The binder covers a broad surface of a NusG-like N-terminal domain-containing protein from Verrucomicrobiota, where hydrophobic side chains from loops, strands and helices lie among charged ones. The binder is a three-helix minibinder of 67 residues. All structures and outcomes described here are computed, and no binding has been measured.

Target sequence, possibly one domain of the protein: MIAMSAPTDEMTDPDVPQWYCLRSQPKHEHIAAAQLRRSMGIEVFCPRVRIQKNTRTGLKWFVESLFPNYLFARFPLRAHHAQVRYSPGISGLVRFGDRFATVSDPAIAELLAFIGPDEVRTMAYQLTTGDDVEIVAGPLRGQHGVVTGLHAAKERVRILLEFLGQTREIEVSLTAVFRQARTPAS

Starting binder sequence: MKEIKEILEAAQEKAKKTGSTLAIEILELFGLQLADMEERGPEGLDEKAQKNFSKIKLALDFMEAEQ

This is the structural model for those sequences.
Amino acid sequence: MIAMSAPTDEMTDPDVPQWYCLRSQPKHEHIAAAQLRRSMGIEVFCPRVRIQKNTRTGLKWFVESLFPNYLFARFPLRAHHAQVRYSPGISGLVRFGDRFATVSDPAIAELLAFIGPDEVRTMAYQLTTGDDVEIVAGPLRGQHGVVTGLHAAKERVRILLEFLGQTREIEVSLTAVFRQARTPAS
Amino acid sequence: MKEIKEILEAAQEKAKKTGSTLAIEILELFGLQLADMEERGPEGLDEKAQKNFSKIKLALDFMEAEQ
């Protein structure tokens, strides 16, 4: 964000603590965060969500990283770069060209306020059969329909929609579908 | 990857309509991750990218529904 825009160049002093974006080994985000906090005493932001997913045996709760493969840590680059880079579970620091990616203090602060002090936020959102939805990606972008089924193993959703005056049932990616937040349709 | 970009753009439009500073900031972080994934090359671009961004849709929809 700010690191990806030019206005922050004079704020890239390697002796001033800034939030850096770190890459972790898969599924090691939380472990890497704990190691950084314990061994270095630096601020780390590694939020998780508790989310309900459809599985073959029904709805089940999962706790997952909000940003899989990534976490954020605040430190002065010069003093800590090597220790952070080679900390267990870290696979690198995100870099574009000759600059390490940074995130502003306000951005992290707002996200922390949303997630809460435990850094785990329960997400109540889920699609269920009967929900009104909009397709927001792919060749059917802009179409509206009603959920008729969910493929838990493939993260796919079946939607009943009208297309050219005909009712059709289609299957799309769960990520391509937004639930409508409108008052109950009439 | 094209669909992931469409999903991000749709979420950004929604965040602008609601005026949610929180949603805008969250979307910037997912944009950073997308840029990093594109920089690292083609492996894992399709299904991994899709899984990485599935939570942005849920979180954003939840926040917009609360406003």
């Amino acid at each position: 964000m700010i690191a990806m825009s030019a206005p922050t160049d004079e704020m890239t002093d390697p002796d001033v603590p800034q939030w850096y974006c770190l890459r972790s080994q898969p599924k090691h985000e939380h472990i890497a965060a704990a190691q950084l906090r314990r061994s270095m005493g630096i601020e780390v932001f590694c939020p998780r969500v508790r989310i309900q997913k459809n599985t073959r045996t029904g709805l089940k709760w999962f706790v997952e990283s909000l940003f899989p493969n990534y976490l954020f840590a605040r430190f002065p680059l010069r003093a800590h770069h090597a220790q952070v880079r080679y900390s267990p579970g870290i696979s690198g620091l995100v870099r574009f060209g000759d600059r390490f990616a940074t995130v502003s203090d306000p951005a992290i602060a707002e996200l922390l306020a949303f997630i809460g002090p435990d850094e785990v936020r329960t997400m109540a959102y889920q699609l269920t059969t009967g929900d009104d939805v909009e397709i927001v990606a792919g060749p059917l972008r802009g179409q509206h329909g009603v959920v008729t089924g969910l493929h838990a193993a493939k993260e796919r959703v079946r939607i009943l929609l009208e297309f050219l005056g005909q009712t059709r049932e289609i299957e799309v990616s769960l990520t391509a579908v937004f639930r409508q937040a409108r008052t109950p349709a009439s | 990857m094209k669909e992931i970009k469409e999903i991000l753009e749709a979420a950004q439009e929604k965040a602008k309509k609601t005026g949610s500073t929180l949603a805008i900031e969250i979307l910037e972080l997912f944009g950073l991750q997308l840029a990093d994934m594109e920089e690292r090359g083609p492996e894992g671009l399709d299904e991994k990218a899709q899984k990485n961004f599935s939570k942005i849709k849920l979180a954003l929809d939840f926040m917009e529904a609360e406003q």

Binder helix 1 lies against target V136, A137 and F178. Helix 2 runs from target E110 and F114, across F67 and F72, to Y70 and R23, while helix 3 meets target E64, P68 and F178. All mutations are in the binder, and each mutant is built on and compared with the baseline, the best design up to that point.

The K14R+L22R+Q50R mutant is predicted to bind more avidly than the starting design. In helix 1, R14 keeps the lysine's packing on target F178 and adds a salt bridge to E134 and a hydrogen bond to the R179 backbone. In helix 2, R22 gives up the leucine's contact with target L111 but still packs on F114 and pairs with E110, suiting a site that is both hydrophobic and acidic. In helix 3, R50 loses the glutamine's hydrogen bond to target S173 and only grazes T175. The new polar contacts may explain the gain, although no single mutation can be credited. All three are carried forward.

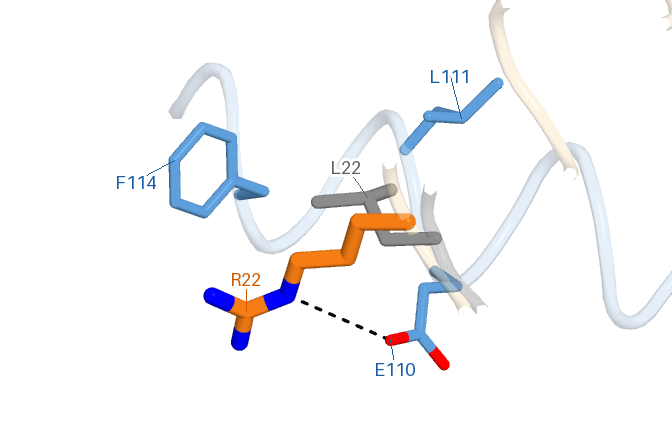
L22R beside target E110, L111 and F114, with the old side chain gray, the new one orange and target residues blue. Here and below, any dashes link polar atoms that lie close in one sampled model; the discussion ignores those that don't recur across predictions.

With Q33N, the modelled association is far weaker than in the baseline. Q33, in helix 2, packs on target F67 and Y70, whereas the asparagine mutant has no reliable pose. The amide is retained but sits one methylene closer to the backbone, suggesting that this position needs reach.

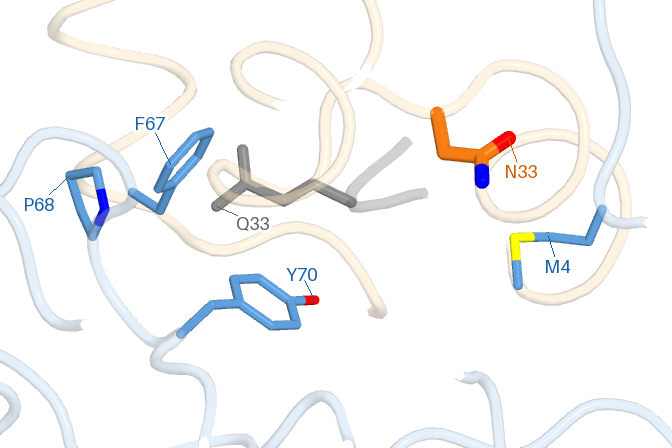
Q33N superposed on the baseline pose, with target F67, P68 and Y70.

For L29T, the computed verdict on binding is a large decline. L29 extends from helix 2 into a hydrophobic pocket formed by target F67, F72, V103 and L111. With threonine, the binder cannot be placed with confidence. A short side chain bearing a hydroxyl would probably underfill the pocket and bury a polar group.

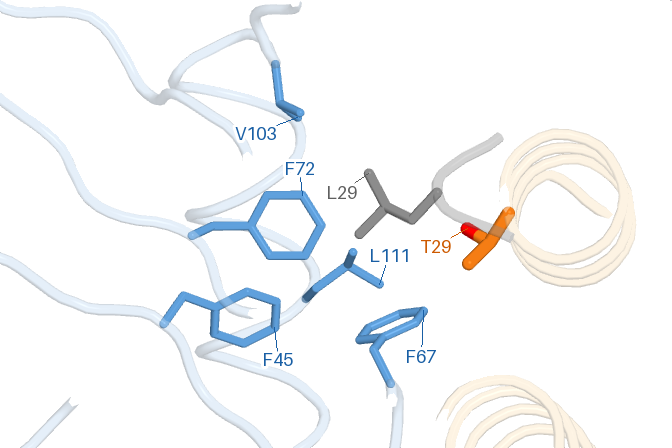
L29T superposed on the baseline pose, with target F45, F67, F72, V103 and L111.

E28L is expected to make the binder much less sticky toward the target. E28, in helix 2, only brushes target I2, yet the leucine mutant yields no dependable pose. So marginal a contact does not explain the loss.

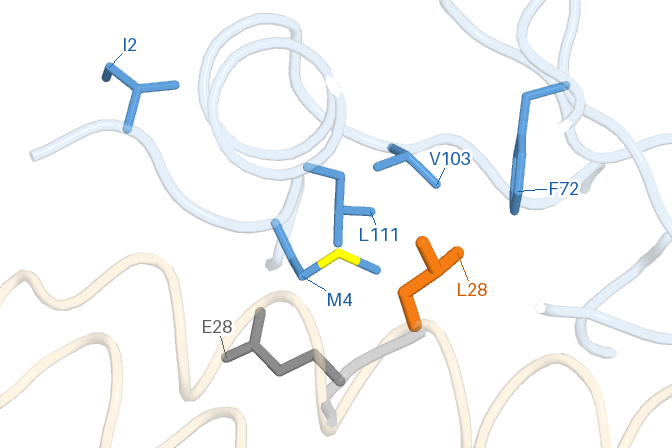
E28L with target I2, M4, F72, V103 and L111.

Grafting F30Y onto the baseline loosens its predicted grip. F30, in helix 2, packs on target L66 and F67. Tyrosine keeps the F67 contact but trades packing on L66 for a hydrogen bond to its backbone, and binder K55 loses a hydrogen bond to the target S65 backbone. The new bond apparently does not repay the cost of placing a hydroxyl in this nonpolar patch.

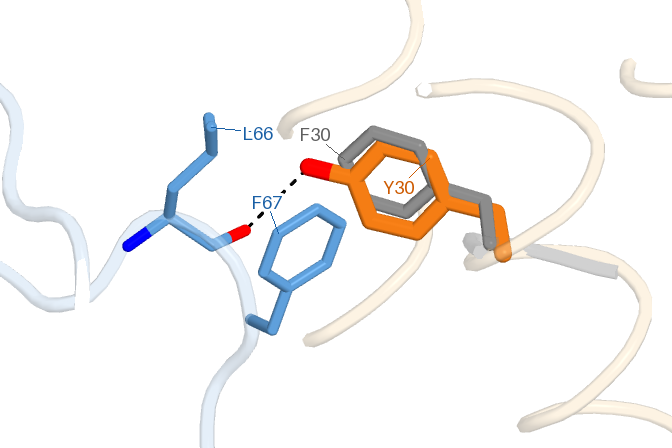
F30Y with target L66 and F67.

The modelled effect of I26L on target engagement is an improvement. In helix 2, isoleucine touches target L66, F67 and L111, while leucine here touches L66 and F67. Elsewhere, binder T21 and F53 gain packing on target E110 and T175, and binder S54 bonds to target E155, although binder R14 loses its salt bridge and helix 1 sheds some packing. Leucine favors helices more than β-branched isoleucine does and may let the binder settle differently. I26L joins the baseline.

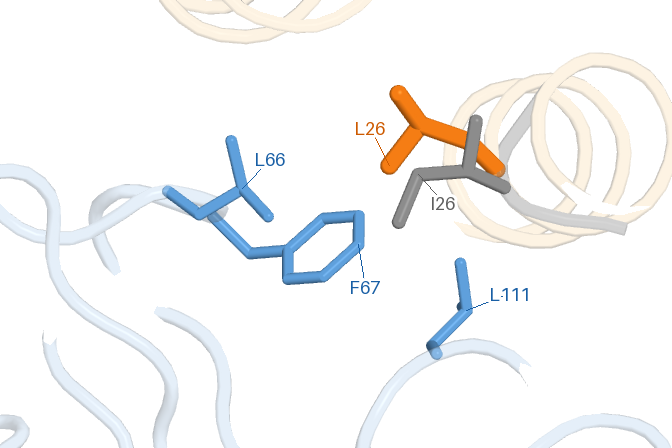
I26L with target L66, F67 and L111.

The M63I mutant is predicted to bind less avidly than this baseline. M63, in helix 3, rests on target F114, but isoleucine makes no lasting contact. Helix 1 gains contacts, while binder T21, S54 and I56 lose theirs with target E110, E155 and L66, respectively. Methionine's length and flexibility probably let it reach a ring that isoleucine cannot.

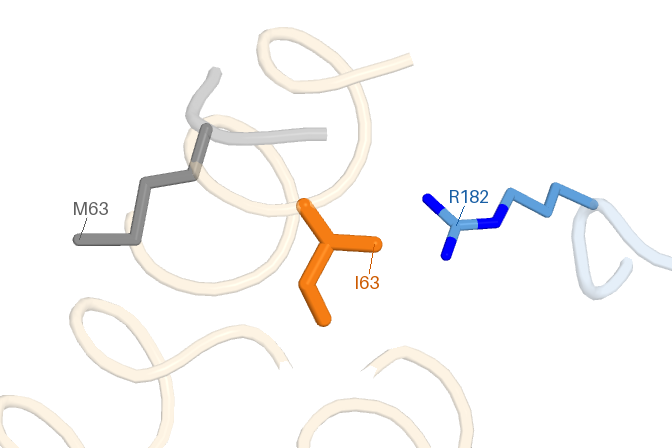
M63I with target R182, the baseline binder superposed on the mutant pose.

With E25A, the computed association is stronger than in the baseline. Alanine packs on target A107 and L111 just as glutamate does, so the charge is not needed for these helix 2 contacts. Binder T21 gains a hydrogen bond to target E110 and binder L29 reaches target F45, among smaller shifts in helix 1. Removing bulk and a negative charge, which lies near target E110 in the starting design, may allow a closer fit. E25A is carried forward.

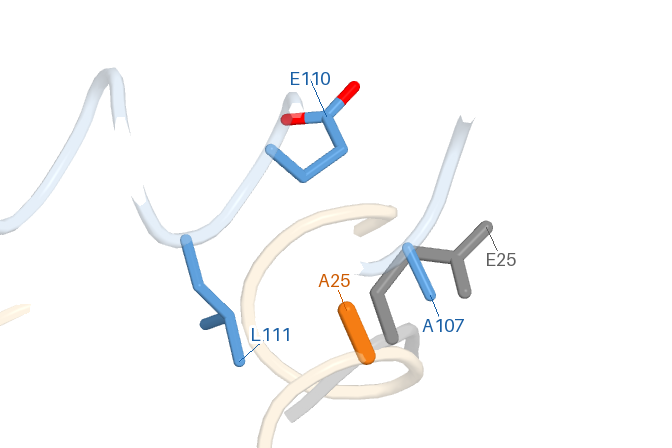
E25A with target A107, E110 and L111.

For R14I+L26Y+L32F, the predicted verdict is much poorer binding. I14 still packs on target F178 but cannot hydrogen-bond to the R179 backbone. Y26 touches target L66 and F67, where leucine in the current baseline touches L66 and L111. F32 extends the leucine's contacts with target F96 and A101 to C21, T102 and V103, while binder Q33 loses a hydrogen bond to the target P68 backbone. The larger rings may crowd helix 2, but their effect cannot be separated from that of R14I.

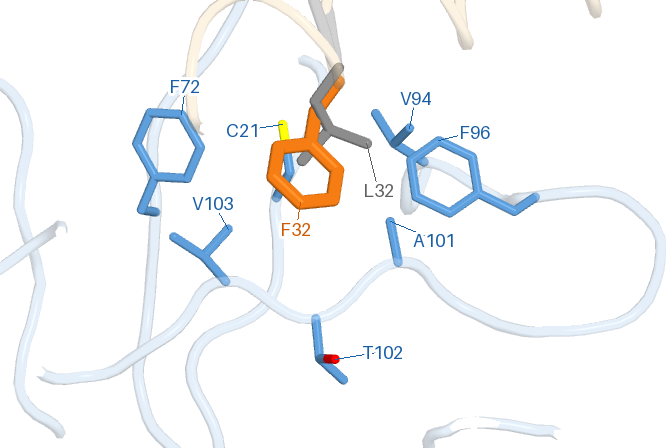
L32F with target C21, F72, V94, F96, A101, T102 and V103.

M37G renders the modelled binder less sticky. M37, in helix 2, packs on target Y70, which glycine scarcely contacts, and binder L58 also parts from target I51. Both the missing side chain and glycine's tendency to destabilize helices could contribute.

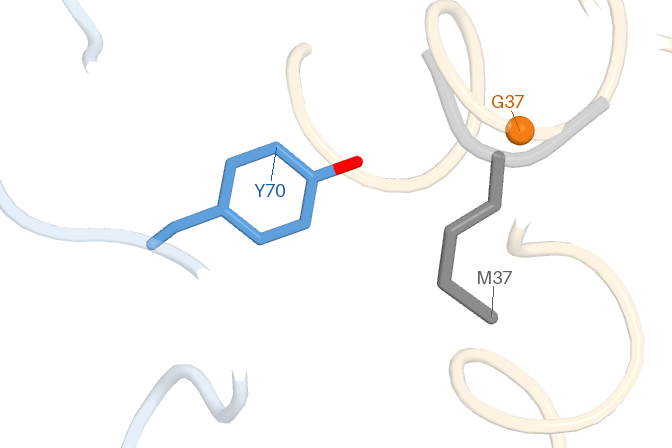
M37G with target Y70.

Introducing A25L+L29D+E66R is expected to loosen the grip severely, and no credible pose emerges. In the baseline, A25 lies against target A107 and L111, L29 fills the hydrophobic pocket, and E66 in helix 3 pairs with target R121. The mutations would add bulk at the first site, bury a charge at the second and oppose like charges at the third. L29D is a plausible cause given the L29T result, but it is not isolated here.

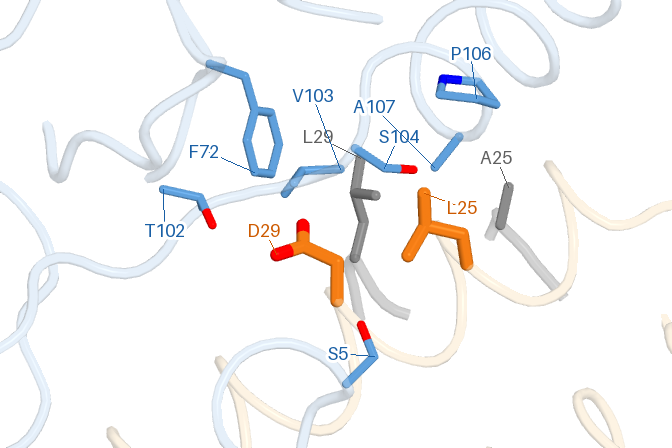
L29D and A25L superposed on the baseline pose, with target F72, V103, S104, P106 and A107.

The computed effect of A25E+L26I+D36E is reduced engagement. E25 keeps the alanine's contacts with target A107 and L111, and I26 adds F67 to those of leucine. Further along helix 2, E36 retains the aspartate's salt bridge to target R23 and hydrogen bond to Y70, while its packing shifts from Y70 and V94 to V94 and F96. The hydrogen bond from binder T21 to target E110 disappears, as does the contact of binder L29 with target F45. The decline is consistent with undoing two favorable mutations.

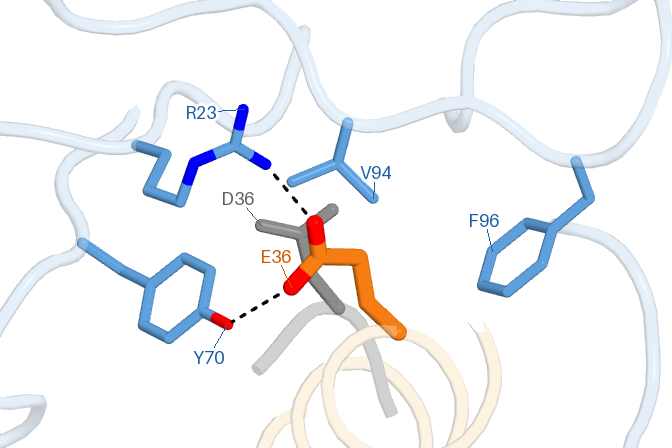
D36E, within the triple mutant, with target R23, Y70, V94 and F96.

The I56V mutant is predicted to bind about as well as the baseline. I56, in helix 3, packs on target L66 and F67, which the shorter valine only skims. The last methyl group seems to contribute little, and the baseline keeps isoleucine.

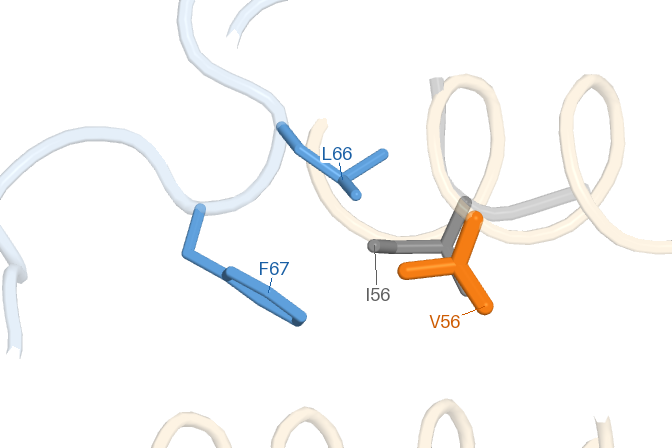
I56V with target L66 and F67.

With K55L, the modelled association is far weaker. K55, in helix 3, lies along target E64 and P68 and forms a salt bridge with E64. Leucine packs on target L66 and F67 instead, and the pose shifts. Despite some new contacts elsewhere, binder L29 leaves target L111 and binder S54 loses its bond to target E155. The lysine's charge pair probably helps hold the binder in register.

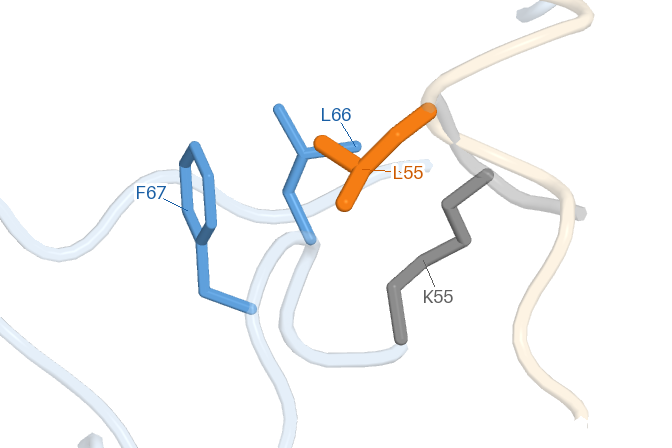
K55L with target L66 and F67, the baseline binder superposed on the mutant pose.

For E3D+Q33R+E64R, the verdict is a steep fall in predicted binding. In helix 1, D3 only grazes target A137, on which glutamate packs. R33 preserves the glutamine's packing on target F67 and Y70 and its hydrogen bond to the P68 backbone. In helix 3, binder E64 hardly meets target R179, whereas R64 bonds to its backbone but brings positive charges together. Binder S54 and K55 also lose contacts with target E155 and P68. Repulsion may contribute, but the contacts do not clearly account for so large a loss.

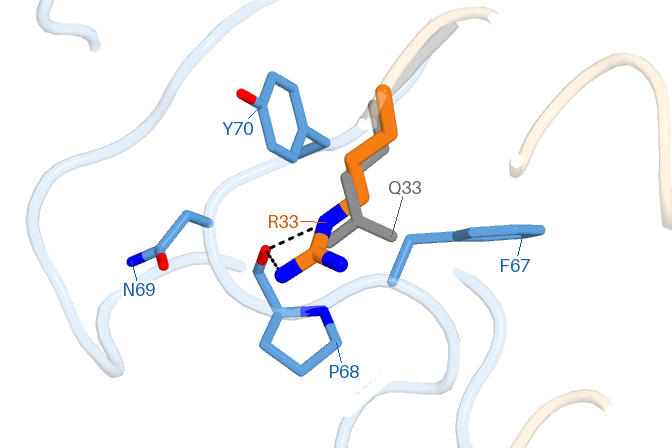
Q33R with target F67, P68, N69 and Y70.

D36E alone is expected to leave the binder about as sticky as the baseline. Glutamate keeps the salt bridge to target R23, the hydrogen bond to Y70 and the packing on Y70 and V94. It also reaches target F96, and binder R40 gains a hydrogen bond to target Y70. Either acid appears to serve, which points to the reversions as the cause of the A25E+L26I+D36E decline. The baseline keeps D36.

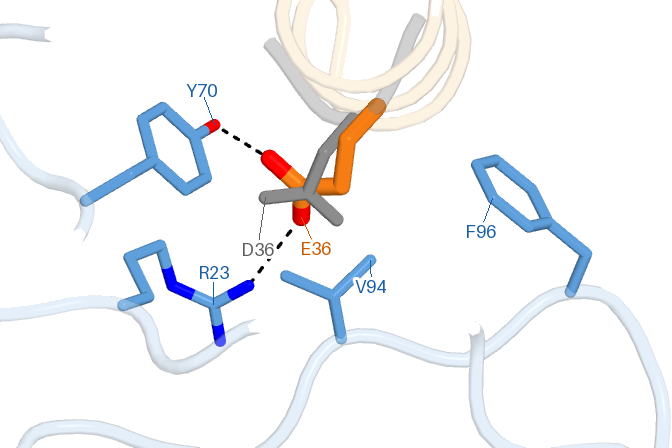
D36E alone with target R23, Y70, V94 and F96.

Grafting A65Q onto the baseline leaves its computed grip essentially unchanged. Near the end of helix 3, glutamine keeps the alanine's packing on target Q126 and adds a hydrogen bond to R179. Such a peripheral bond probably competes with water and yields little, and the mutation is not retained.

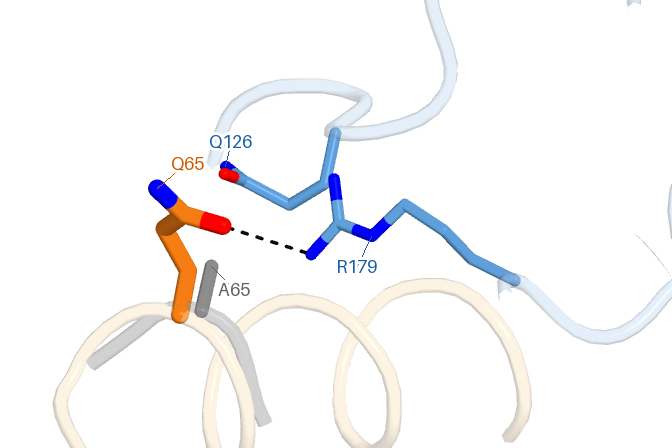
A65Q with target Q126 and R179.

The predicted effect of L8Y+T21N+K57W is weaker engagement. In helix 1, L8 has no stable target contact, while Y8 reaches target M4. In helix 2, N21 packs on target E110 but lacks the threonine's hydrogen bond. In helix 3, W57 keeps the lysine's packing on target T175 and F178, with the backbone hydrogen bond moving from V177 to T175. Binder S54 also loses its bond to target E155. The lost hydrogen bonds may outweigh the added packing, although the individual effects remain unresolved.

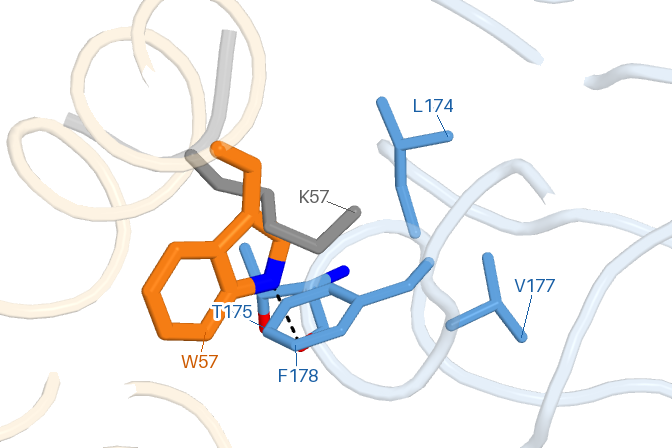
K57W with target L174, T175, V177 and F178.

The best design overall is K14R+L22R+E25A+I26L+Q50R, which has a confidently modelled interface and is predicted to bind far better than the starting design.

Final binder sequence: MKEIKEILEAAQERAKKTGSTRAIALLELFGLQLADMEERGPEGLDEKARKNFSKIKLALDFMEAEQ

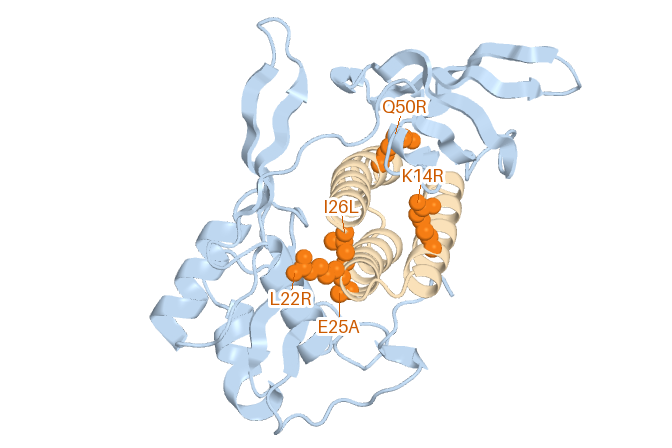
The final complex, with the target pale blue, the binder pale orange and side chains that differ from the start as orange spheres.

The predictions favor a binder whose helix 2 fits closely against the target's hydrophobic center. L29 fills the pocket of target F45, F67, F72, V103 and L111, supported by a small alanine at binder position 25, leucine at 26 and phenylalanine at 30. Binder Q33 and M37 supply the reach to target Y70, as binder M63 does to target F114. Around this center, the models favor complementary charges: binder K55 against target E64 and, with less direct evidence, an acid at binder position 36 against target R23. Arginines at binder positions 14 and 22, beside target F178 and E110, are favored as part of a joint change with Q50R. Binder positions 56 and 65 tolerate modest substitutions.

The predictions disfavor polar side chains at binder positions 29 and 30, shortening at 33 or 37, isoleucine at 63, and leucine in place of K55 or E28. Added aromatic bulk fares poorly in the combinations tried, and extra contacts alone do not ensure stronger predicted binding.